# Fitting a nanobody to the acidic helices of exodeoxyribonuclease 7 small subunit

How do you grip a helical surface where glutamates and lysines crowd around small hydrophobic patches? Covering those patches means displacing water from the neighbouring charges, which then need new partners. That is the problem posed by the small subunit of exodeoxyribonuclease 7 from Thermodesulfobacteriota.

Target sequence: MKSKMKFEDALVELKEIIKKLESGNLPLEDSIKLFQEGTELISFSHKKLSEIRKKVEILVEKNGETAFEDFEPES

Starting nanobody: QVQLQESGGGLVQAGGSLRLTCALSERISSFPYVGWFRQPPGKEREFVASLKPLIGRAHYTDSVKGRFTISRDNAENTLYLQMNSLKTEDTAVYYCAANNSVLYPDDEYYDYWGQGTQVTVSS

A model of the two together, with the target as the first chain:
Amino acid sequence: MKSKMKFEDALVELKEIIKKLESGNLPLEDSIKLFQEGTELISFSHKKLSEIRKKVEILVEKNGETAFEDFEPES
Amino acid sequence: QVQLQESGGGLVQAGGSLRLTCALSERISSFPYVGWFRQPPGKEREFVASLKPLIGRAHYTDSVKGRFTISRDNAENTLYLQMNSLKTEDTAVYYCAANNSVLYPDDEYYDYWGQGTQVTVSS
């Protein structure tokens, strides 16, 4: 089964990365690598939030369109 | 050019143990994930175990939990798979792999792969 990381999993992973970086137990090169992994997770999370926001905007528009289309006159 | 080379495969009786070794041309810590996969006879390659080296977190497929252990050496270029309580269904070609993406920890879309080592478990 093909799967990509879920938004919630990305947040859990990011919390683990931050905790490890804050511990100060890594050589500089390893800290840079882990920071780079964190930035990838942030970018992924931002894209997911943008997708959710767009779905909410579409839902709001549909509710507005439904109210607008309640009546059409016959001629 | 990332290179991975497996070794340690062979013939073993059911209930026995083997340790697979993977030599990497780069530091394991350079990869968000490293792992082991296997291809049983006549079947598709499947996930076995992964390690996130800088965190130390390991994941295992259900069928190997408690029997297999993924680990690395302190020199940071060698990945291991300790296989205990082996069963005939563990018979497969085992592959070492490394991934550049934190987004696909258990996916077969790892970026770099070894040539494989045969493990055969006899009853």

All structures and outcomes here are computed predictions, not lab measurements. Numbering runs sequentially along each chain, without an antibody scheme, and every edit is in the binder.

In the starting model, the binder's CDR2 lays Leu54 and Ile55 around target Leu34, with its Lys52 and Arg57 pairing with nearby glutamates. CDR3 sets Val102 and Leu103 against target Leu41 and Phe44, while Arg27 in CDR1 reaches target Glu29 and Asp30.

## CDR3 and CDR1

The first mutant combines Tyr104 to Ser with Asp106 to Gly, and its predicted interface is likely better than that of the starting design. Tyr104 rests against target Lys4, whereas serine only grazes target Ser3. Position 106 has no lasting contact either way. Elsewhere, binder Val102, Leu103 and Arg57 gain packing against target Glu37, Leu41 and Glu16, respectively. A less bulky, more flexible CDR3 may settle more easily, and losing an aspartate could help near an acidic target, but neither edit is isolated. Both carry forward as the running best.

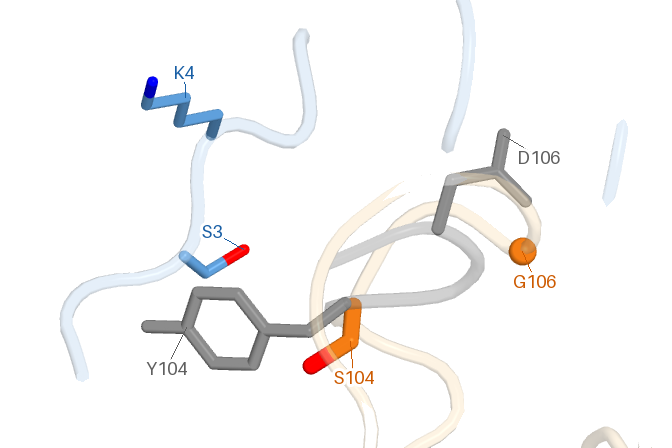
Tyr104 to Ser and Asp106 to Gly beside target Ser3 and Lys4, with old side chains gray, new ones orange and target residues blue. Throughout, dashed lines are the polar contacts of just the one model drawn; the text goes by what most predictions agree on, which may be fewer bonds.

Applied to this binder, Tyr33 to Arg with Val34 to Leu is predicted to be neutral for binding. Arginine turns the tyrosine's hydrogen bond to target Glu13 into a salt bridge, while binder position 34 stays out of contact. However, binder Arg57 loses Glu13, binder Lys52 trades target Glu37 for Glu16, and binder Arg27 picks up target Glu29. The extra charge seems mostly to reshuffle partners, and the running best stands.

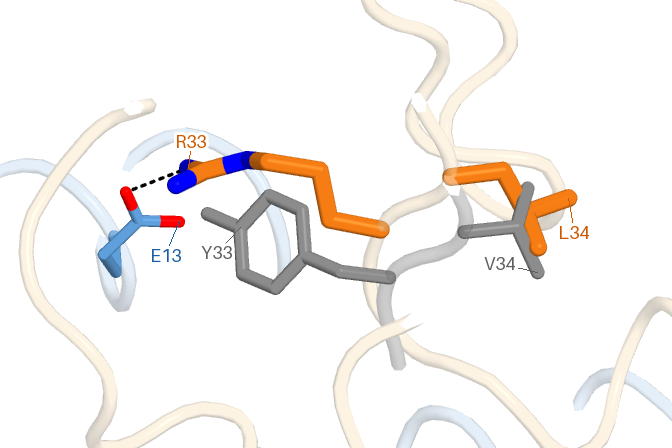
Tyr33 to Arg and Val34 to Leu, shown with target Glu13.

With Ser30 to Met and Leu103 to Ser, predicted binding deteriorates sharply relative to the running best. Methionine leans on target Lys33, which the serine only brushes. In CDR3, Leu103 covers target Leu41 and Phe44 and makes a backbone hydrogen bond to target Ser3; its replacement merely skims target Glu40. The whole pose shifts, and binder Arg57 stops packing against target Glu16. Uncovering the hydrophobic patch is the likelier cause.

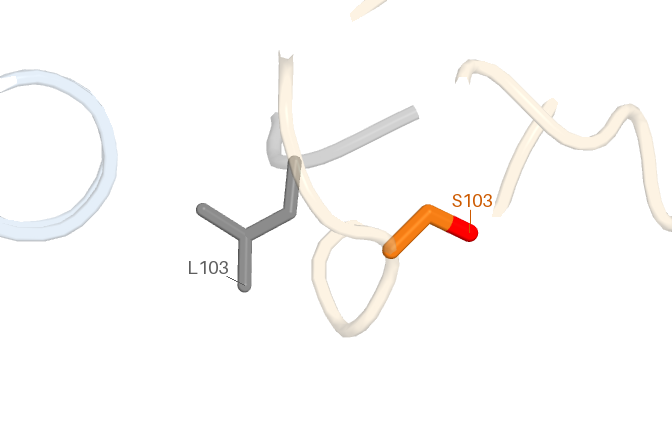
Leu103 to Ser, with the old binder overlaid on the new pose and no target residue near enough to draw.

Arg27 to His with Tyr109 to Phe leaves the predicted hold on the target neither tighter nor looser. Histidine gives up the salt bridge to target Asp30. Phenylalanine leaves the tyrosine's place against target Met1 and lies loosely by target Lys2 and Lys4. Meanwhile, binder Ser101 gains contacts with target Met1 and Glu40, and binder Leu103 with Glu40, which may offset the losses. Neither edit is kept.

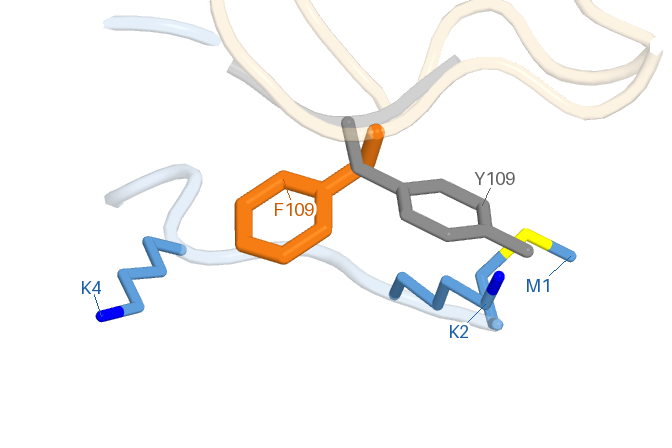
Tyr109 to Phe near target Met1, Lys2 and Lys4.

## CDR2 and the helical face

Modeling suggests that with Arg27 to Tyr and Ile55 to Asn, the binder loses much of its affinity. No reliable pose emerges, so only the old contacts can guide us. Arg27 pairs with target Asp30, and Ile55 nestles against target Glu16, Lys20 and Leu34. Since the previous mutant tolerates losing that arginine, suspicion falls on asparagine, a polar substitute at a spot lined by leucine and the carbon stems of charged residues.

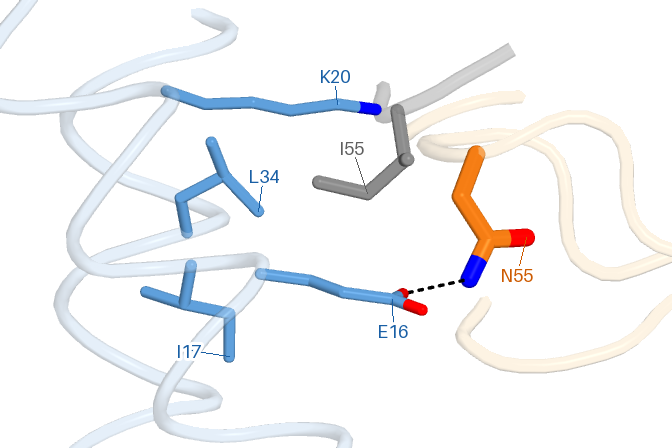
Ile55 to Asn among target Glu16, Ile17, Lys20 and Leu34.

The predicted interface for Lys52 to Pro with Leu103 to Val is likely far worse than that of the running best. The model cannot place this mutant with confidence. Proline cannot replace the lysine's salt bridge to target Glu37, and it constrains the CDR2 backbone. Valine is still hydrophobic but may be too short to reach target Leu41 and Phe44 as leucine does. Either edit could be responsible.

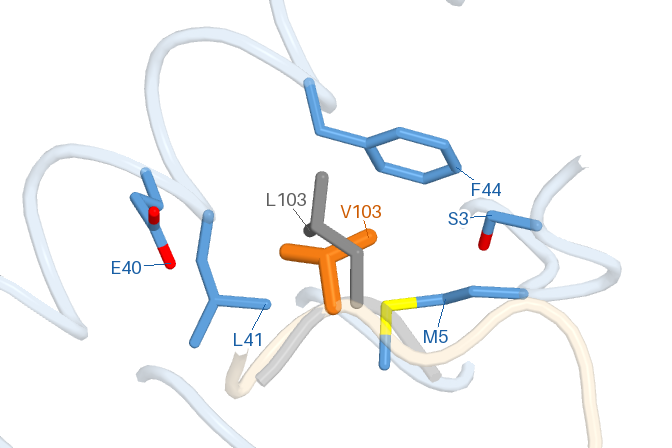
Leu103 to Val, with the mutant overlaid on the earlier design's pose, beside target Ser3, Met5, Glu40, Leu41 and Phe44.

Leu54 to Asn together with Val102 to Phe is predicted to be highly detrimental to binding. Again there is no dependable pose. Leu54 normally fits against target Asp30, Lys33 and Leu34, and Val102 against target Glu37, Glu40 and Leu41. Asparagine offers less nonpolar surface at the first site, while a phenyl ring may overcrowd the second.

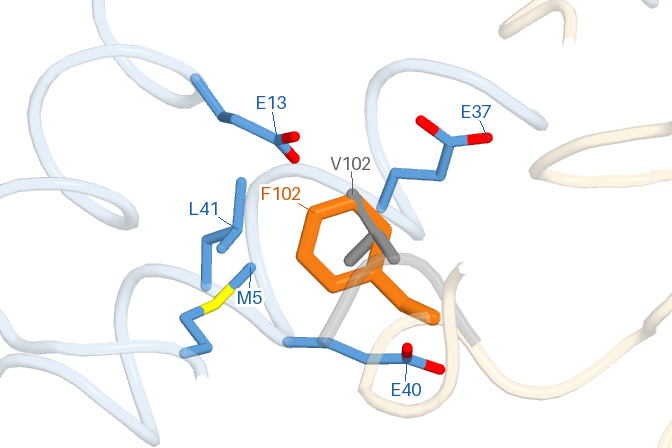
Val102 to Phe among target Met5, Glu13, Glu37, Glu40 and Leu41.

For Leu54 to Val with Ile55 to Lys, computed binding falls far below the running best. The binder finds no convincing placement. Both original residues cover target Leu34; valine shortens one, and lysine puts a charge on the other. Although target Glu16 is nearby, so is target Lys20, and partly burying an amine there could be costly.

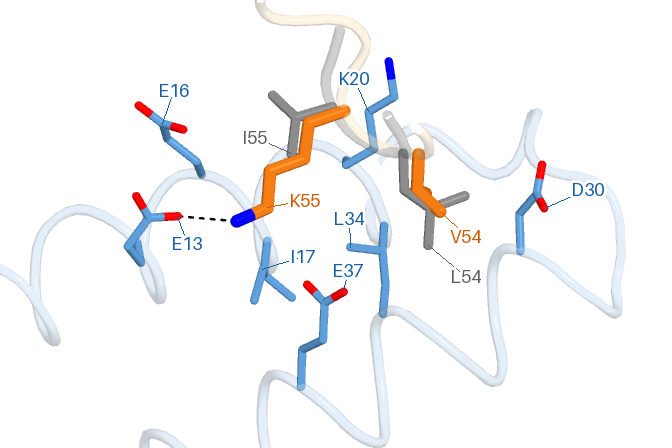
Ile55 to Lys and Leu54 to Val near target Glu16, Ile17, Lys20, Asp30 and Leu34.

## Around target Asp30 and Glu37

Ser29 to Phe with Ser101 to Leu makes the predicted hold much looser. The model settles on no clear pose. These serines make only glancing contact, Ser29 with target Asp30 and Lys33, and Ser101 with target Glu40, so the old contacts explain little. Possibly, large hydrophobes crowd carboxylates that would otherwise stay hydrated.

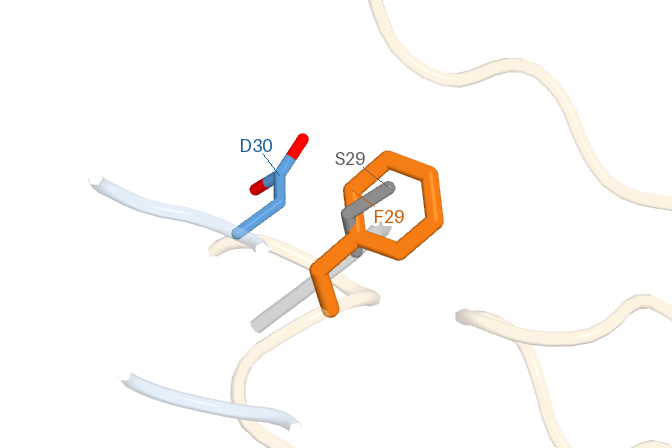
Ser29 to Phe next to target Asp30.

With Pro32 to Glu and Tyr109 to Phe, modeling suggests a large loss of affinity. No trustworthy complex forms. Pro32 sits against target Glu37, and Tyr109 against target Met1. The same phenylalanine is tolerated in an earlier mutant, which points toward the glutamate. It would bring like charges together and remove a ring that may help shape CDR1.

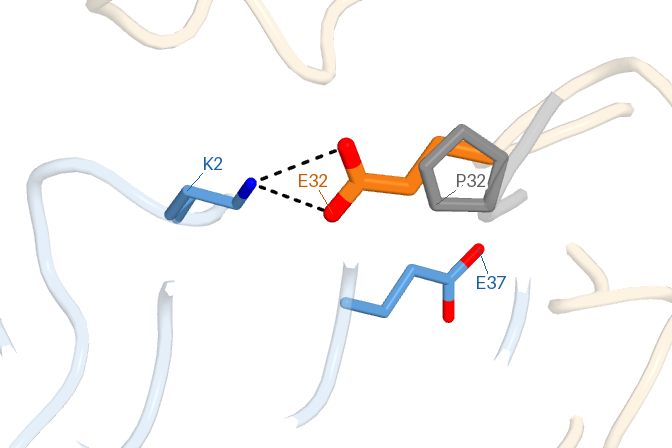
Pro32 to Glu, shown with target Lys2 and Glu37.

## CDR2 at target Leu34

The predicted interface for Leu54 to Tyr with Ile55 to Phe is likely much worse than that of the running best. Its placement is uncertain. Both rings supply nonpolar surface, but they replace aliphatic side chains lying side by side over target Leu34. The space between target Lys20 and Lys33 may not accommodate such broad, rigid groups together.

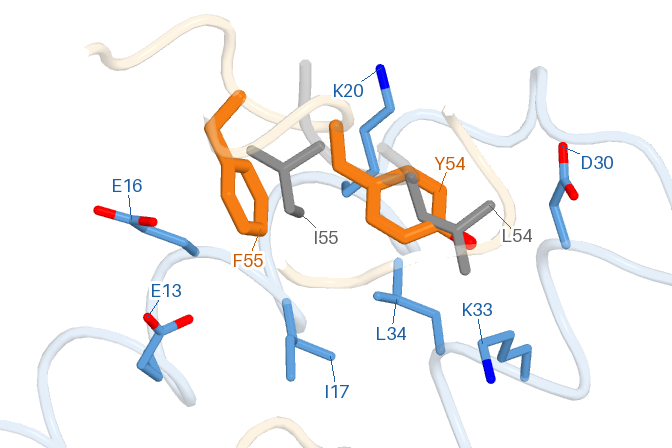
Leu54 to Tyr and Ile55 to Phe near target Glu16, Lys20, Asp30, Lys33 and Leu34.

Applied to the running best, Lys52 to Arg with Ile55 to Leu is predicted to be beneficial. Lysine pairs with target Glu37, whereas arginine bridges both Glu13 and Glu37, a job suited to its broad guanidinium group. Leucine keeps the isoleucine's contacts with target Glu16, Lys20 and Leu34.

Elsewhere, binder Arg27 gains a salt bridge to target Glu29, binder Ser101 hydrogen-bonds to target Glu40, and binder Val102 reaches Glu13. Binder Tyr33 loses its bond to Glu13, and binder Arg57 its packing on Glu16. The arginine is the more obvious explanation, though it is not tested alone. Both edits join the running best.

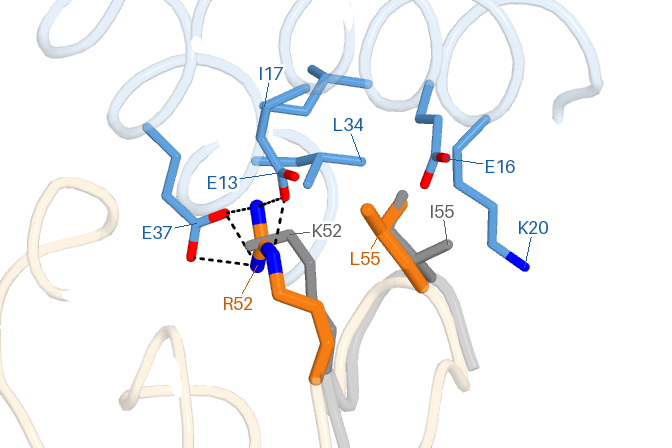
Ile55 to Leu and Lys52 to Arg among target Glu13, Glu16, Ile17, Lys20, Leu34 and Glu37.

## CDR3 between target Glu40 and the N-terminus

With Ser101 to Lys and Ser104 to Leu, predicted binding deteriorates. You might expect lysine to pair with target Glu40, but it finds no stable partner, and the serine's hydrogen bond is lost. Leu104 reaches target Met5, yet binder Leu103 comes away from target Glu40 and Leu41, and binder Glu108 from target Lys4. Binder Leu55 adds target Ile17. On balance, the new packing apparently fails to repay CDR3's loosened grip on the helix.

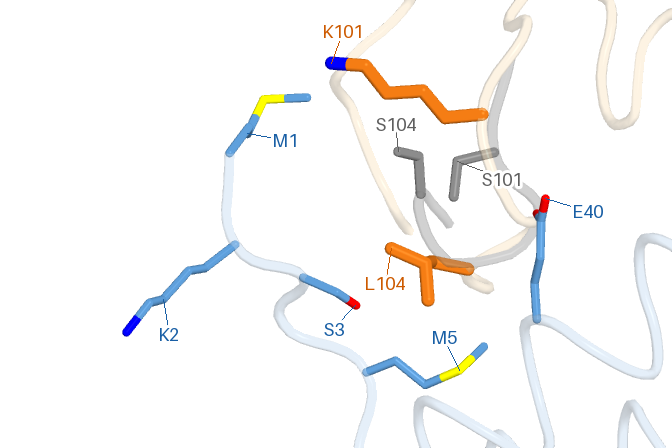
Ser104 to Leu and Ser101 to Lys near target Met1, Lys2, Ser3, Met5 and Glu40.

Val102 to Ala with Tyr109 to Asp leaves the modelled hold essentially unchanged. Alanine loses target Glu13 but still touches Glu37 and Leu41, and trades packing on Glu40 for a backbone hydrogen bond. Position 109 moves from target Lys2 to Met1. Binder Leu55 again picks up target Ile17, and binder Glu108 leaves target Lys4. A small side chain seems sufficient at 102, but the running best stays as it is.

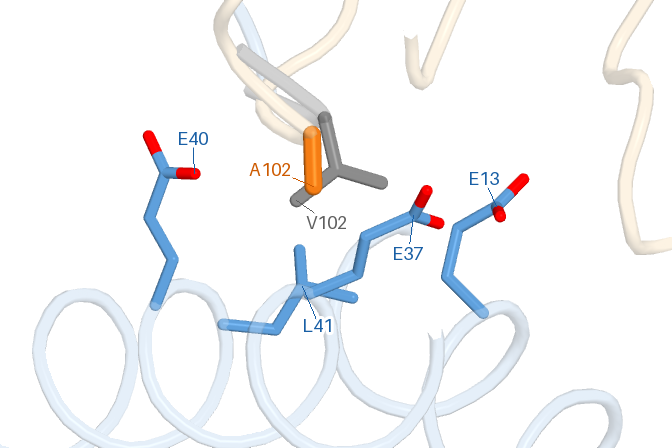
Val102 to Ala beside target Glu13, Glu37, Glu40 and Leu41.

Modeling suggests that the binder gains affinity with Pro53 to Val and Ser104 to Asn. Direct contacts hardly explain this: position 53 has no consistent partner before or after, and 104 just swaps a light touch on target Lys2 for one on Ser3. Binder Ser29 gains a hydrogen bond to target Asp30 and binder Leu55 reaches target Ile17, while binder Glu108 loses target Lys4. Removing proline may let CDR2 relax, though the Ile17 contact also appears in mutants that do not improve. Both edits carry forward.

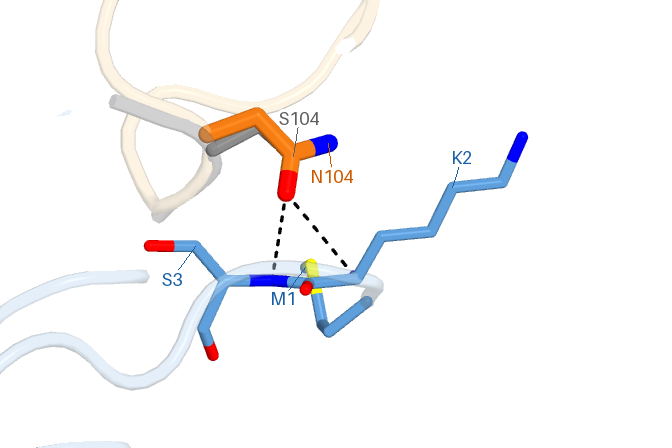
Ser104 to Asn near target Met1, Lys2 and Ser3.

## CDR2 and the CDR1 rim

The predicted interface for Leu54 to Gly with Leu55 to Ile is likely far worse than that of the running best. Isoleucine, the original residue at 55, retains contact with target Glu16, Ile17, Lys20 and Leu34. Glycine gives up the leucine's packing against target Asp30, Lys33 and Leu34, and only skirts target Lys20, Leu26 and Leu34. The missing side chain at 54 is the probable cause.

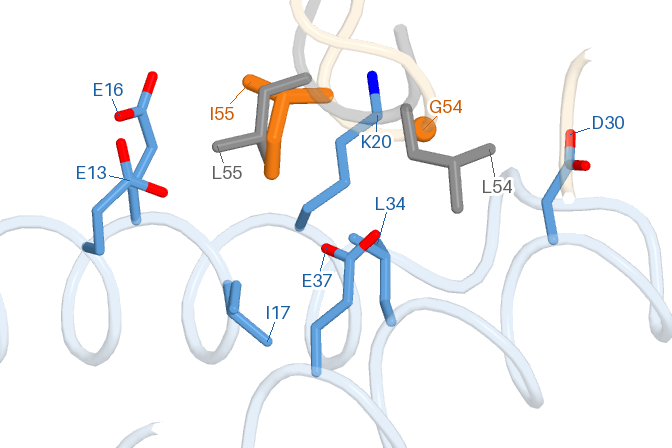
Leu55 to Ile and Leu54 to Gly near target Glu16, Ile17, Lys20, Asp30 and Leu34.

Arg27 to Tyr with Arg52 to Asn is predicted to be detrimental to binding. Tyrosine abandons the salt bridges to target Glu29 and Asp30. Asparagine still reaches target Glu13 and Glu37, but through neutral hydrogen bonds. Binder Ser29 trades Asp30 for a backbone bond to target Lys33, and binder Tyr33 and Leu55 settle against Glu13. These adjustments apparently cannot replace the positive charge removed from an acidic face.

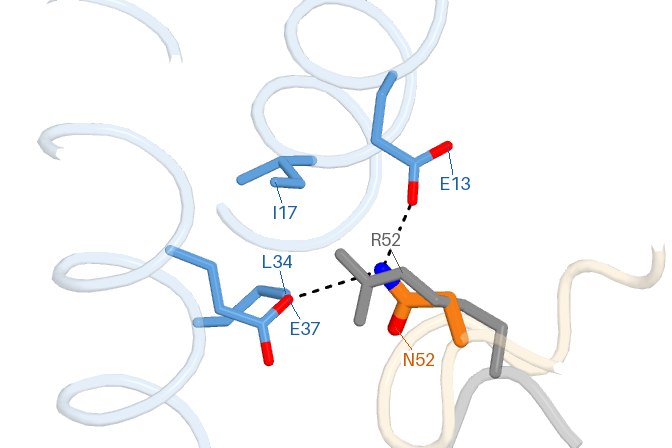
Arg52 to Asn among target Glu13, Ile17, Leu34 and Glu37.

For Ser30 to Ile with Tyr109 to Ser, predicted binding stays about level with the running best. Ile30 forms a backbone hydrogen bond to target Lys33, which the serine only brushes, and Ser109 drops the tyrosine's faint contact with target Lys2. Both positions look peripheral, and neither edit is kept.

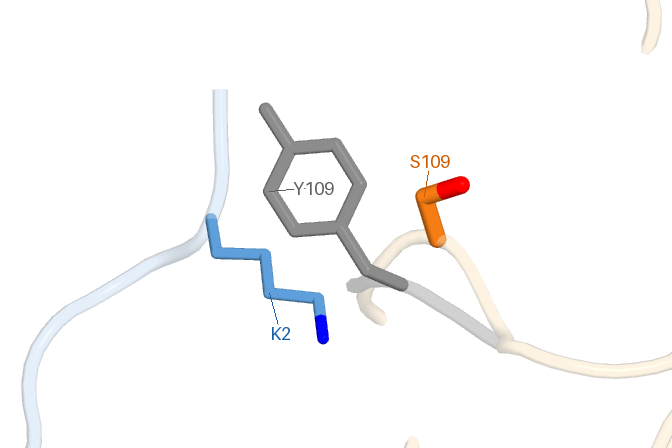
Tyr109 to Ser near target Lys2.

## What this target wants

The overall best design carries Lys52 to Arg, Pro53 to Val, Ile55 to Leu, Tyr104 to Asn and Asp106 to Gly. It is predicted to bind far better than the start, with moderate confidence in the modelled interface.

Final sequence: QVQLQESGGGLVQAGGSLRLTCALSERISSFPYVGWFRQPPGKEREFVASLRVLLGRAHYTDSVKGRFTISRDNAENTLYLQMNSLKTEDTAVYYCAANNSVLNPGDEYYDYWGQGTQVTVSS

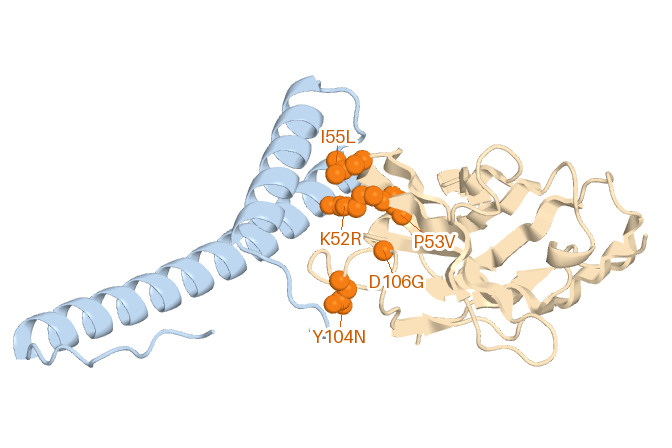
The final complex, with the target pale blue, the binder pale orange and side chains that differ from the start as orange spheres.

Because the edits come in pairs, preferences at single positions remain inferences. The predictions favor aliphatic side chains over the target's hydrophobic patches: leucine at binder 54 and leucine or isoleucine at 55 around target Leu34, and leucine at 103 against target Phe44. Valine or alanine suits binder 102, beside target Leu41.

Around that packing, they favor arginine at binder 52 between target Glu13 and Glu37. The best model also pairs binder Arg57 with target Glu13 and Glu16, and the more dispensable binder Arg27 with target Glu29 and Asp30. Small serines at binder 29 and 101 hydrogen-bond to target Asp30 and Glu40. A compact polar residue suits binder 104, while 109 accepts varied chemistry.

The predictions argue against shrinking binder 54 or 103, putting polar or aromatic groups at 54 and 55, adding bulk at 101 or 102, and replacing Pro32 with an acid beside target Glu37. Extra positive charge alone brings no predicted gain; it appears to help where it can reach a carboxylate without displacing another partner or disturbing the packing.